The starting design, an 88-residue minibinder, sat against a DUF4402 domain-containing protein from Fusobacterium, meeting it mainly through a strand and a helix.

Target sequence: MKKLLLLFGIMSSLLMGENEKSVDVQVTARVIKPIEVVNKKDVEFGTIVVGQENVKAKSNGSITFSGEEKIRVSWKAEDGHGFNKINDPIVVTIANGENEIKTLISTEEVSNGVLNLNGTQETIVFSGKIDKVPEVAPGSYSGNFTVRAEYID

Starting binder sequence: MSKRKIPVQPPKKIKDKKGKEYIVTIVSAIVDEDLDDMEFTVEVTDQDGKTKTFTNTYPGTGEENFENAEYNAIDLFEYEMMSEEDEQ

All structures were modeled, and the effects on binding are estimates that have not been tested by experiment.

The binder strand carrying Asn56 to Pro59 ran along the target loop from His81 to Asp88, while nearby binder residues Asp36 and Asp37 formed salt bridges with target Arg72 and Lys85. The helix touched the same loop through Asn68, Tyr71 and Asn72, then crossed a target surface formed by Val91, Lys102 and Leu104, presenting Asp75, Leu76, Glu78, Tyr79 and Met82. Each step modified the best design so far, termed the incumbent.

Step 1, D86G, left predicted affinity about the same, and the starting design remained the incumbent. Binder Asp86, in the loop after the helix, had formed a salt bridge with target Lys132, which glycine only grazed. That charge pair appeared to contribute little.

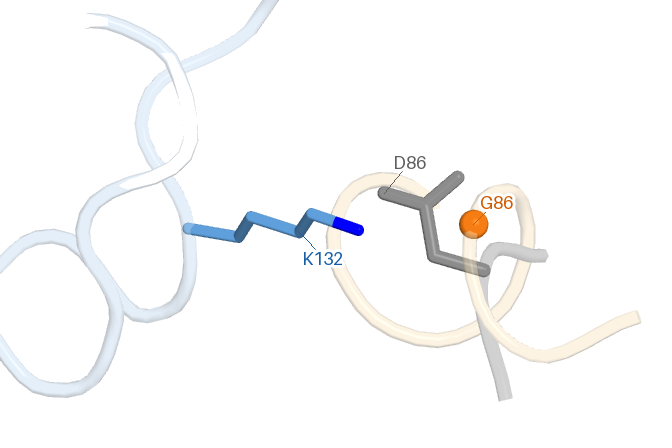
D86G near target Lys132, with the old side chain in gray, the new one in orange and target residues in blue. Here and below, any dashes link polar atoms that lie close in one sampled model; the discussion ignores those that don't recur across predictions.

In step 2, N68D decreased predicted affinity and was discarded. On the binder helix, Asn68 had hydrogen-bonded to the backbone of target Gly82 and Phe83. Aspartate rested against target His81 and Gly82 without those bonds. Although similar in size, it cannot donate a hydrogen bond, and its charge may have been poorly suited to nearby backbone carbonyls.

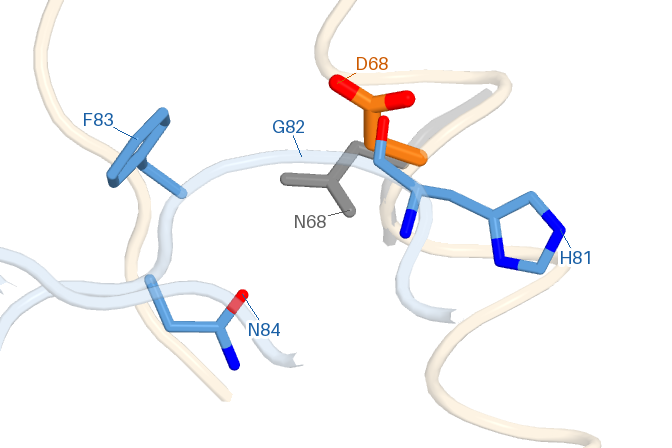
N68D beside target His81, Gly82, Phe83 and Asn84.

With M82Q in step 3, predicted affinity was higher, and the variant became the incumbent. Binder Met82, late in the helix, had simply leaned on target Lys102. Glutamine kept that contact, reached target Pro134 and hydrogen-bonded to the backbone of target Lys102 and Lys132. An amide on a side chain of similar length probably satisfied backbone groups that methionine could not.

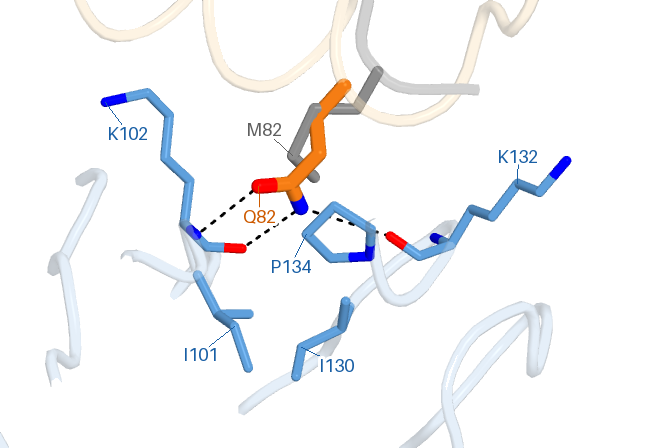
M82Q among target Lys102, Lys132 and Pro134.

Step 4 introduced P59M, which gave lower predicted affinity and was not retained. In the incumbent, binder strand residue Pro59 lay against target Arg72, Ser74, Phe83 and Asn84. Methionine exchanged the Phe83 and Asn84 contacts for Lys85. Binder Asn72 gained a hydrogen bond to the target His81 backbone, but binder Asp36, Thr57 and Glu67 lost hydrogen bonds to target Arg72, Asp88 and His81, respectively. In this background, the longer side chain may have unsettled its neighbors.

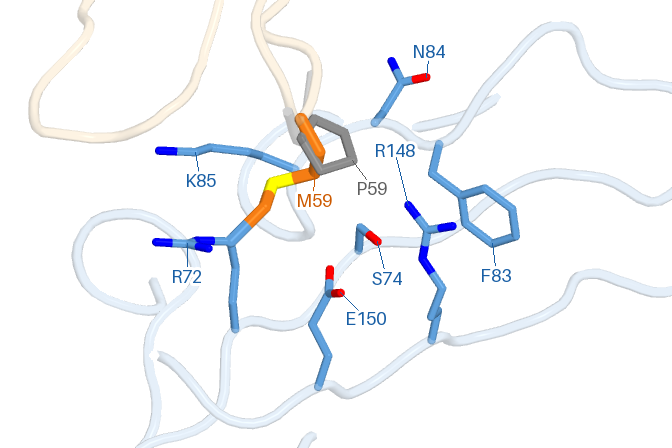
P59M with target Arg72, Ser74, Phe83, Asn84 and Lys85.

Q82D, in step 5, decreased predicted affinity, so glutamine stayed. The binder's new aspartate formed a salt bridge with target Lys102 but gave up the backbone hydrogen bonds and the contact with target Pro134, while binder Asp86 settled against target Lys132. Reach and hydrogen-bond donation seemed more valuable here than a complementary charge.

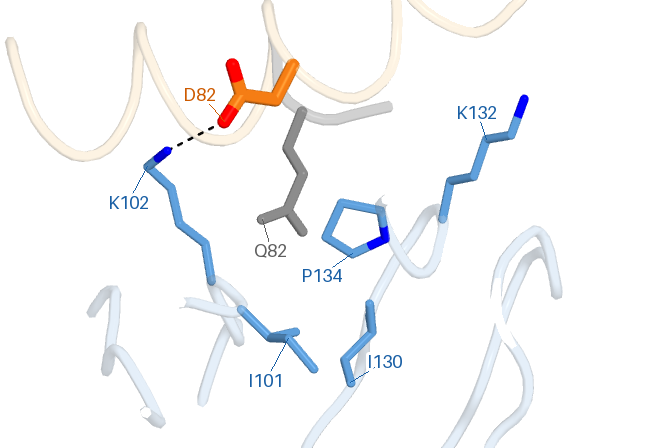
Q82D with target Lys102, Lys132 and Pro134.

Step 6 combined N56E+Y71S+Y79I+Q82Y; predicted affinity was far lower, and the set was rejected. In the incumbent, binder Asn56 touched target Asp88, and binder Tyr71 touched target His81. Binder Tyr79 lay across target Val91, Lys102, Thr103 and Leu104 and hydrogen-bonded to Asp131. The variant could not be placed reliably on the target, so its contacts were unknown. Removing those aromatic rings along with the Gln82 amide plausibly undermined the helix contacts, but no single substitution could be blamed.

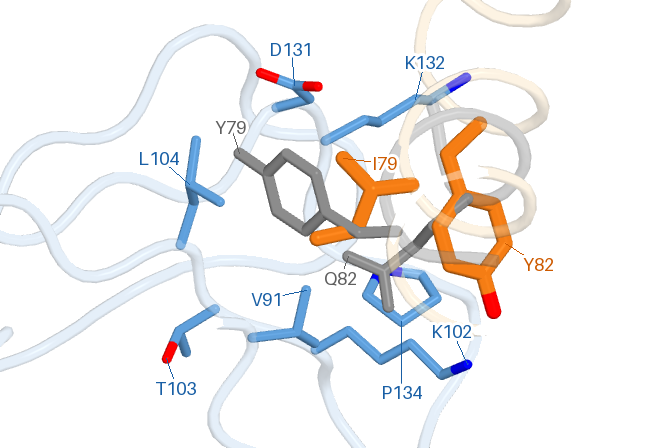
Y79I and Q82Y with target Val91, Lys102, Leu104, Asp131 and Pro134.

For D37A+L76M+E78D+Y79T, step 7, predicted affinity decreased sharply and the incumbent stood. Binder Thr79 still touched target Val91 and Lys102, but no longer Thr103, Leu104 or Asp131, although binder Met76 now reached Leu104. Binder Ala37 and Asp78 lacked the earlier salt bridges to target Lys85 and Lys102. Elsewhere, binder Asp36 and Pro59 lost contacts with target Arg72, and binder Asp75 approached the like-charged target Asp79. Any of these changes could have contributed.

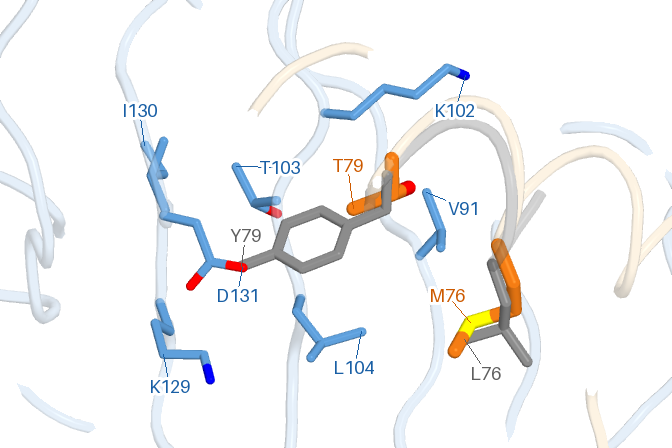
Y79T and L76M against target Val91, Lys102, Thr103, Leu104 and Asp131.

Step 9's predecessor in the series, step 8, made the substitution Q82T, which gave lower predicted affinity and was dropped. Threonine made no lasting contact with the target, and neighboring binder Ser83 came away from target Asp131, though binder Asp86 gained contact with Lys132. Like aspartate, threonine was probably too short to reach the backbone groups that glutamine had engaged.

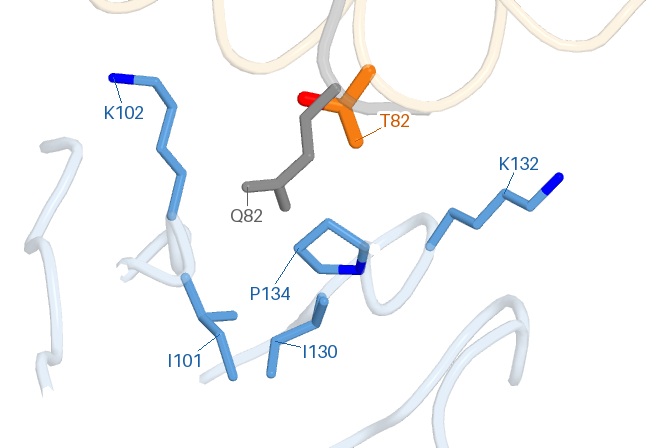
Q82T near target Lys102, Lys132 and Pro134.

Step 9 combined N56M+Y58I+P59M+L76Y; predicted affinity increased, and all four substitutions entered the incumbent. On the binder helix, Tyr76 preserved leucine's contact with target Val91 and added hydrogen bonds to target Asn84 and the Pro89 backbone. On the strand, Met59 lay against target Arg72, Ser74, Phe83 and Lys85 and formed a main-chain hydrogen bond with Phe83. Binder Ile58 touched target Gly82 instead of Asn84, and Met56 made only glancing contact. Binder Lys17 gained a salt bridge to target Glu100 and binder Asn72 a hydrogen bond to the His81 backbone, whereas binder Asp36 let go of target Arg72. Since P59M alone had been unfavorable, the gain evidently required at least one of its companions. Tyr76 was a plausible contributor but was not isolated.

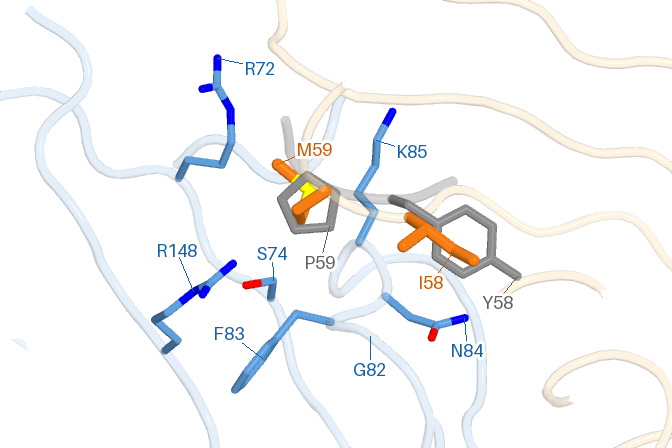
P59M and Y58I with target Arg72, Ser74 and Gly82 through Lys85.

Under D48N+I58F+M59P+Y76L in step 10, predicted affinity was lower, and nothing was carried forward. Restoring binder Pro59 and Leu76 removed the hydrogen bonds those positions had made to target Phe83, Asn84 and Pro89. Binder Phe58 rested on target Phe83 and Asn84, and binder Asp36 regained target Arg72, apparently without compensating. Binder loop position 48 had no stable target contact in either form. The result was consistent with a benefit from Met59, Tyr76 or both.

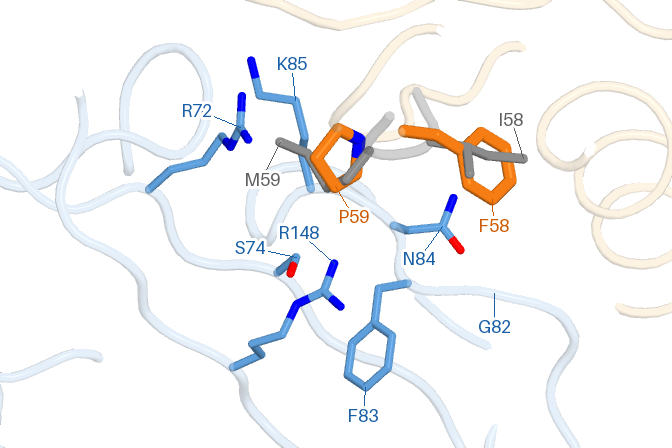
M59P and I58F with target Arg72, Ser74, Gly82, Phe83 and Asn84.

Step 11, M59F+Y71F+Y79Q+Q88F, produced a large decrease in predicted affinity and was rejected. Binder Phe59 kept most of methionine's contacts, Phe71 still met target His81, and binder position 88 remained unengaged. Binder Gln79 touched target Val91, Lys102 and Leu104 but lost Thr103 and all interaction with Asp131, and binder Gln82 lost its bond to the target Lys132 backbone. Removal of Tyr79 was thus the likeliest cause, although the other substitutions could not be excluded.

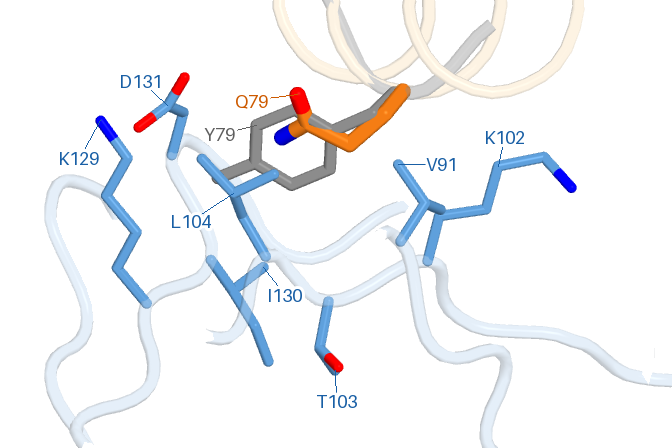
Y79Q among target Val91, Lys102, Thr103, Leu104 and Asp131.

After L35E+I58Y+M59V+F77Y in step 12, predicted affinity was essentially unchanged, and the incumbent was kept. Binder Glu35 and Val59 preserved the main-chain hydrogen bonds to target Arg72 and Phe83, which need no particular side chain, and Tyr77, like the phenylalanine before it, did not engage the target. Binder Tyr58 spread over target Gly82 to Asn84 and bonded to the His81 backbone, and binder Asp36 recovered Arg72. These gains may have been offset when binder Asn72 and Tyr76 lost hydrogen bonds to target His81 and Asn84, respectively.

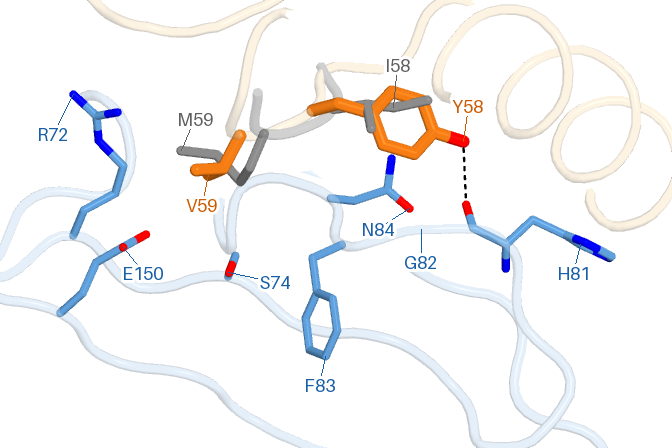
M59V and I58Y with target Arg72, Ser74 and His81 through Asn84.

K18Y, step 13, made no clear difference to predicted affinity and was not adopted. Binder loop residue Lys18 had only brushed target Glu100, whereas tyrosine lay against it and hydrogen-bonded to both Glu100 and Lys102. The added contacts did not explain the neutral result.

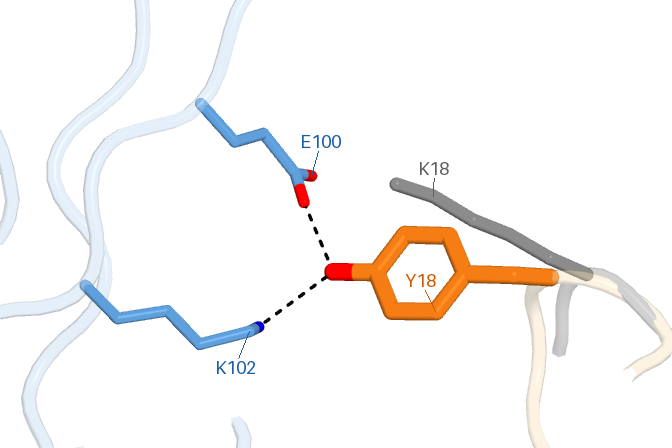
K18Y beside target Glu100 and Lys102.

In step 14, I58H left predicted affinity similar, so isoleucine remained. The binder's histidine traded contact with target Gly82 for a hydrogen bond to target Asn84. Binder Thr57 and Met59 also engaged Asn84, while Tyr76 lost its bond to it. That target residue may simply have changed partners, with little net benefit.

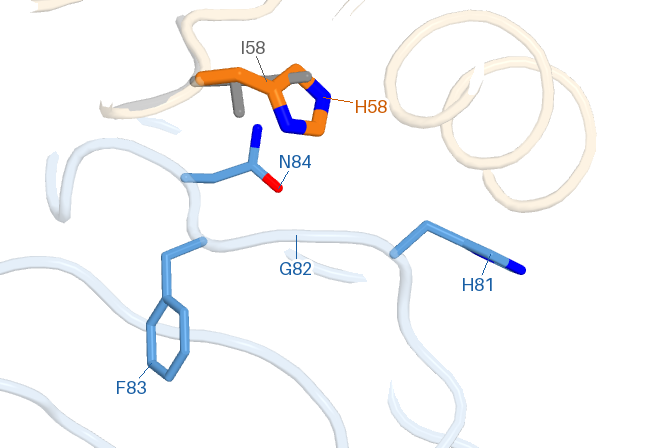
I58H alongside target His81, Gly82, Phe83 and Asn84.

Step 15 introduced D37K+Y76G+E78Q+Y79T, for which predicted affinity was much lower; the incumbent stood. No dependable binding arrangement emerged, so only the old contacts could be interpreted. The binder lost the tyrosines that had covered target Val91 and the acids that had paired with target Lys85 and Lys102. Glycine may also have destabilized the helix, and binder Lys37 may have repelled target Lys85.

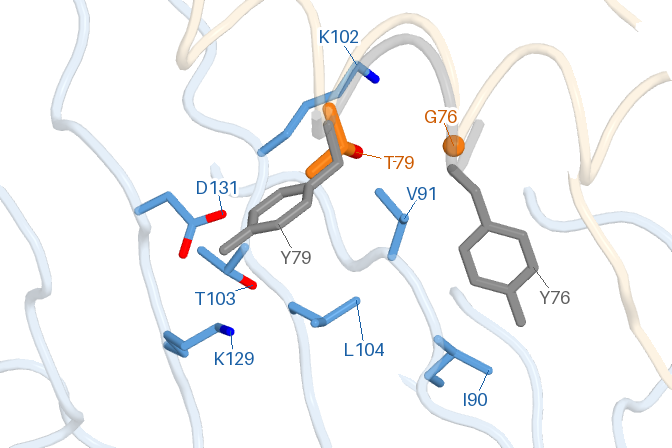
Y79T and Y76G with target Val91, Lys102, Leu104 and Asp131.

With E78Q alone in step 16, predicted affinity held roughly steady, and glutamate was retained. On the binder helix, glutamine still lay against target Lys102 but could not form the salt bridge. The charge therefore seemed dispensable, and its loss was unlikely by itself to account for step 15.

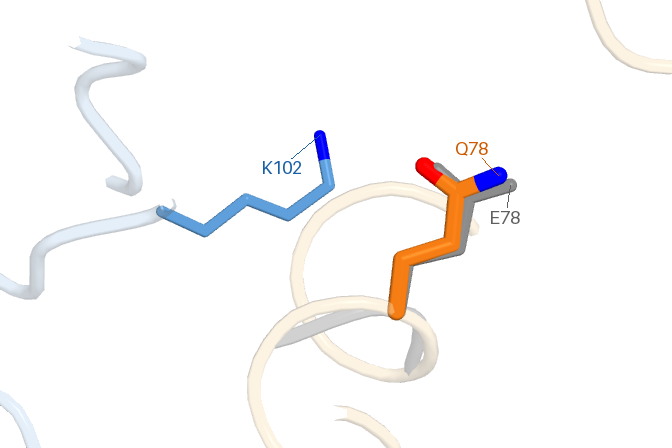
E78Q next to target Lys102.

Step 17, S83G, had little effect on predicted affinity and was not carried forward. Binder Ser83, near the helix end, had rested on target Asp131, whereas glycine only skimmed target Lys132 and Pro134. New contacts from binder Tyr76 to target Leu104 and from binder Tyr79 to target Ile130 may have balanced a minor loss.

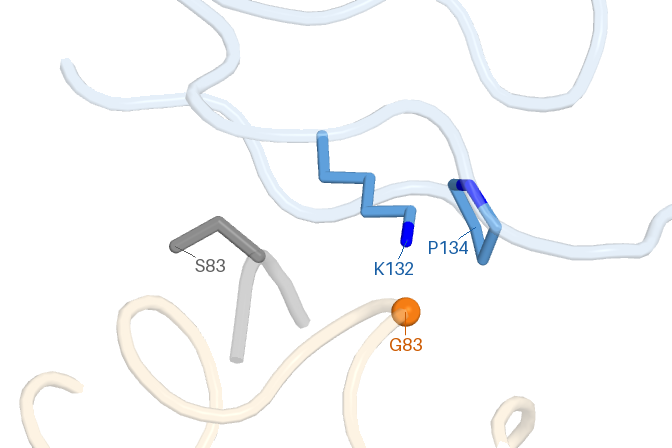
S83G near target Lys132 and Pro134, with the old binder superimposed on the new pose.

The best design overall was that of step 9, which carried N56M+Y58I+P59M+L76Y+M82Q relative to the start and had higher predicted affinity, with a confidently modeled interface.

Final binder sequence: MSKRKIPVQPPKKIKDKKGKEYIVTIVSAIVDEDLDDMEFTVEVTDQDGKTKTFTMTIMGTGEENFENAEYNAIDYFEYEMQSEEDEQ

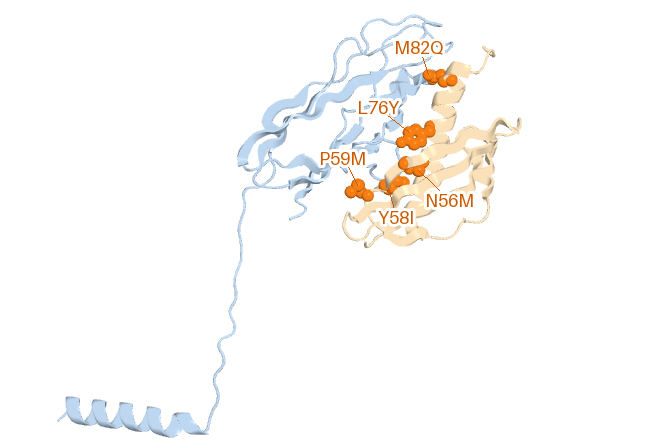
The whole final complex, with the target in pale blue, the binder in pale orange and side chains that differ from the start as orange spheres.

Taken together, the predictions favored a binder helix that covered target Val91, Lys102 and Leu104 while hydrogen-bonding to the surrounding backbone. The clearest preference was for glutamine at binder position 82, over methionine, aspartate or threonine. Tyrosine appeared to suit position 79, where it combined a broad ring with bonds to target Asp131: every variant lacking it had far lower predicted affinity, although each carried other substitutions. Tyrosine at 76 was likewise supported only in combination. Against the target loop from His81 to Lys85, the models preferred asparagine to aspartate at binder position 68. The best designs also paired the main chain of binder position 59 with target Phe83, as methionine or valine could in a suitable background and proline did not.

Binder position 58 accepted varied side chains, and substitutions at 18 and 83, or loss of the salt bridges at 78 and 86, mattered little. The predictions argued against short side chains at 82, an acid at 68, and combinations that removed the aromatic ring at 79.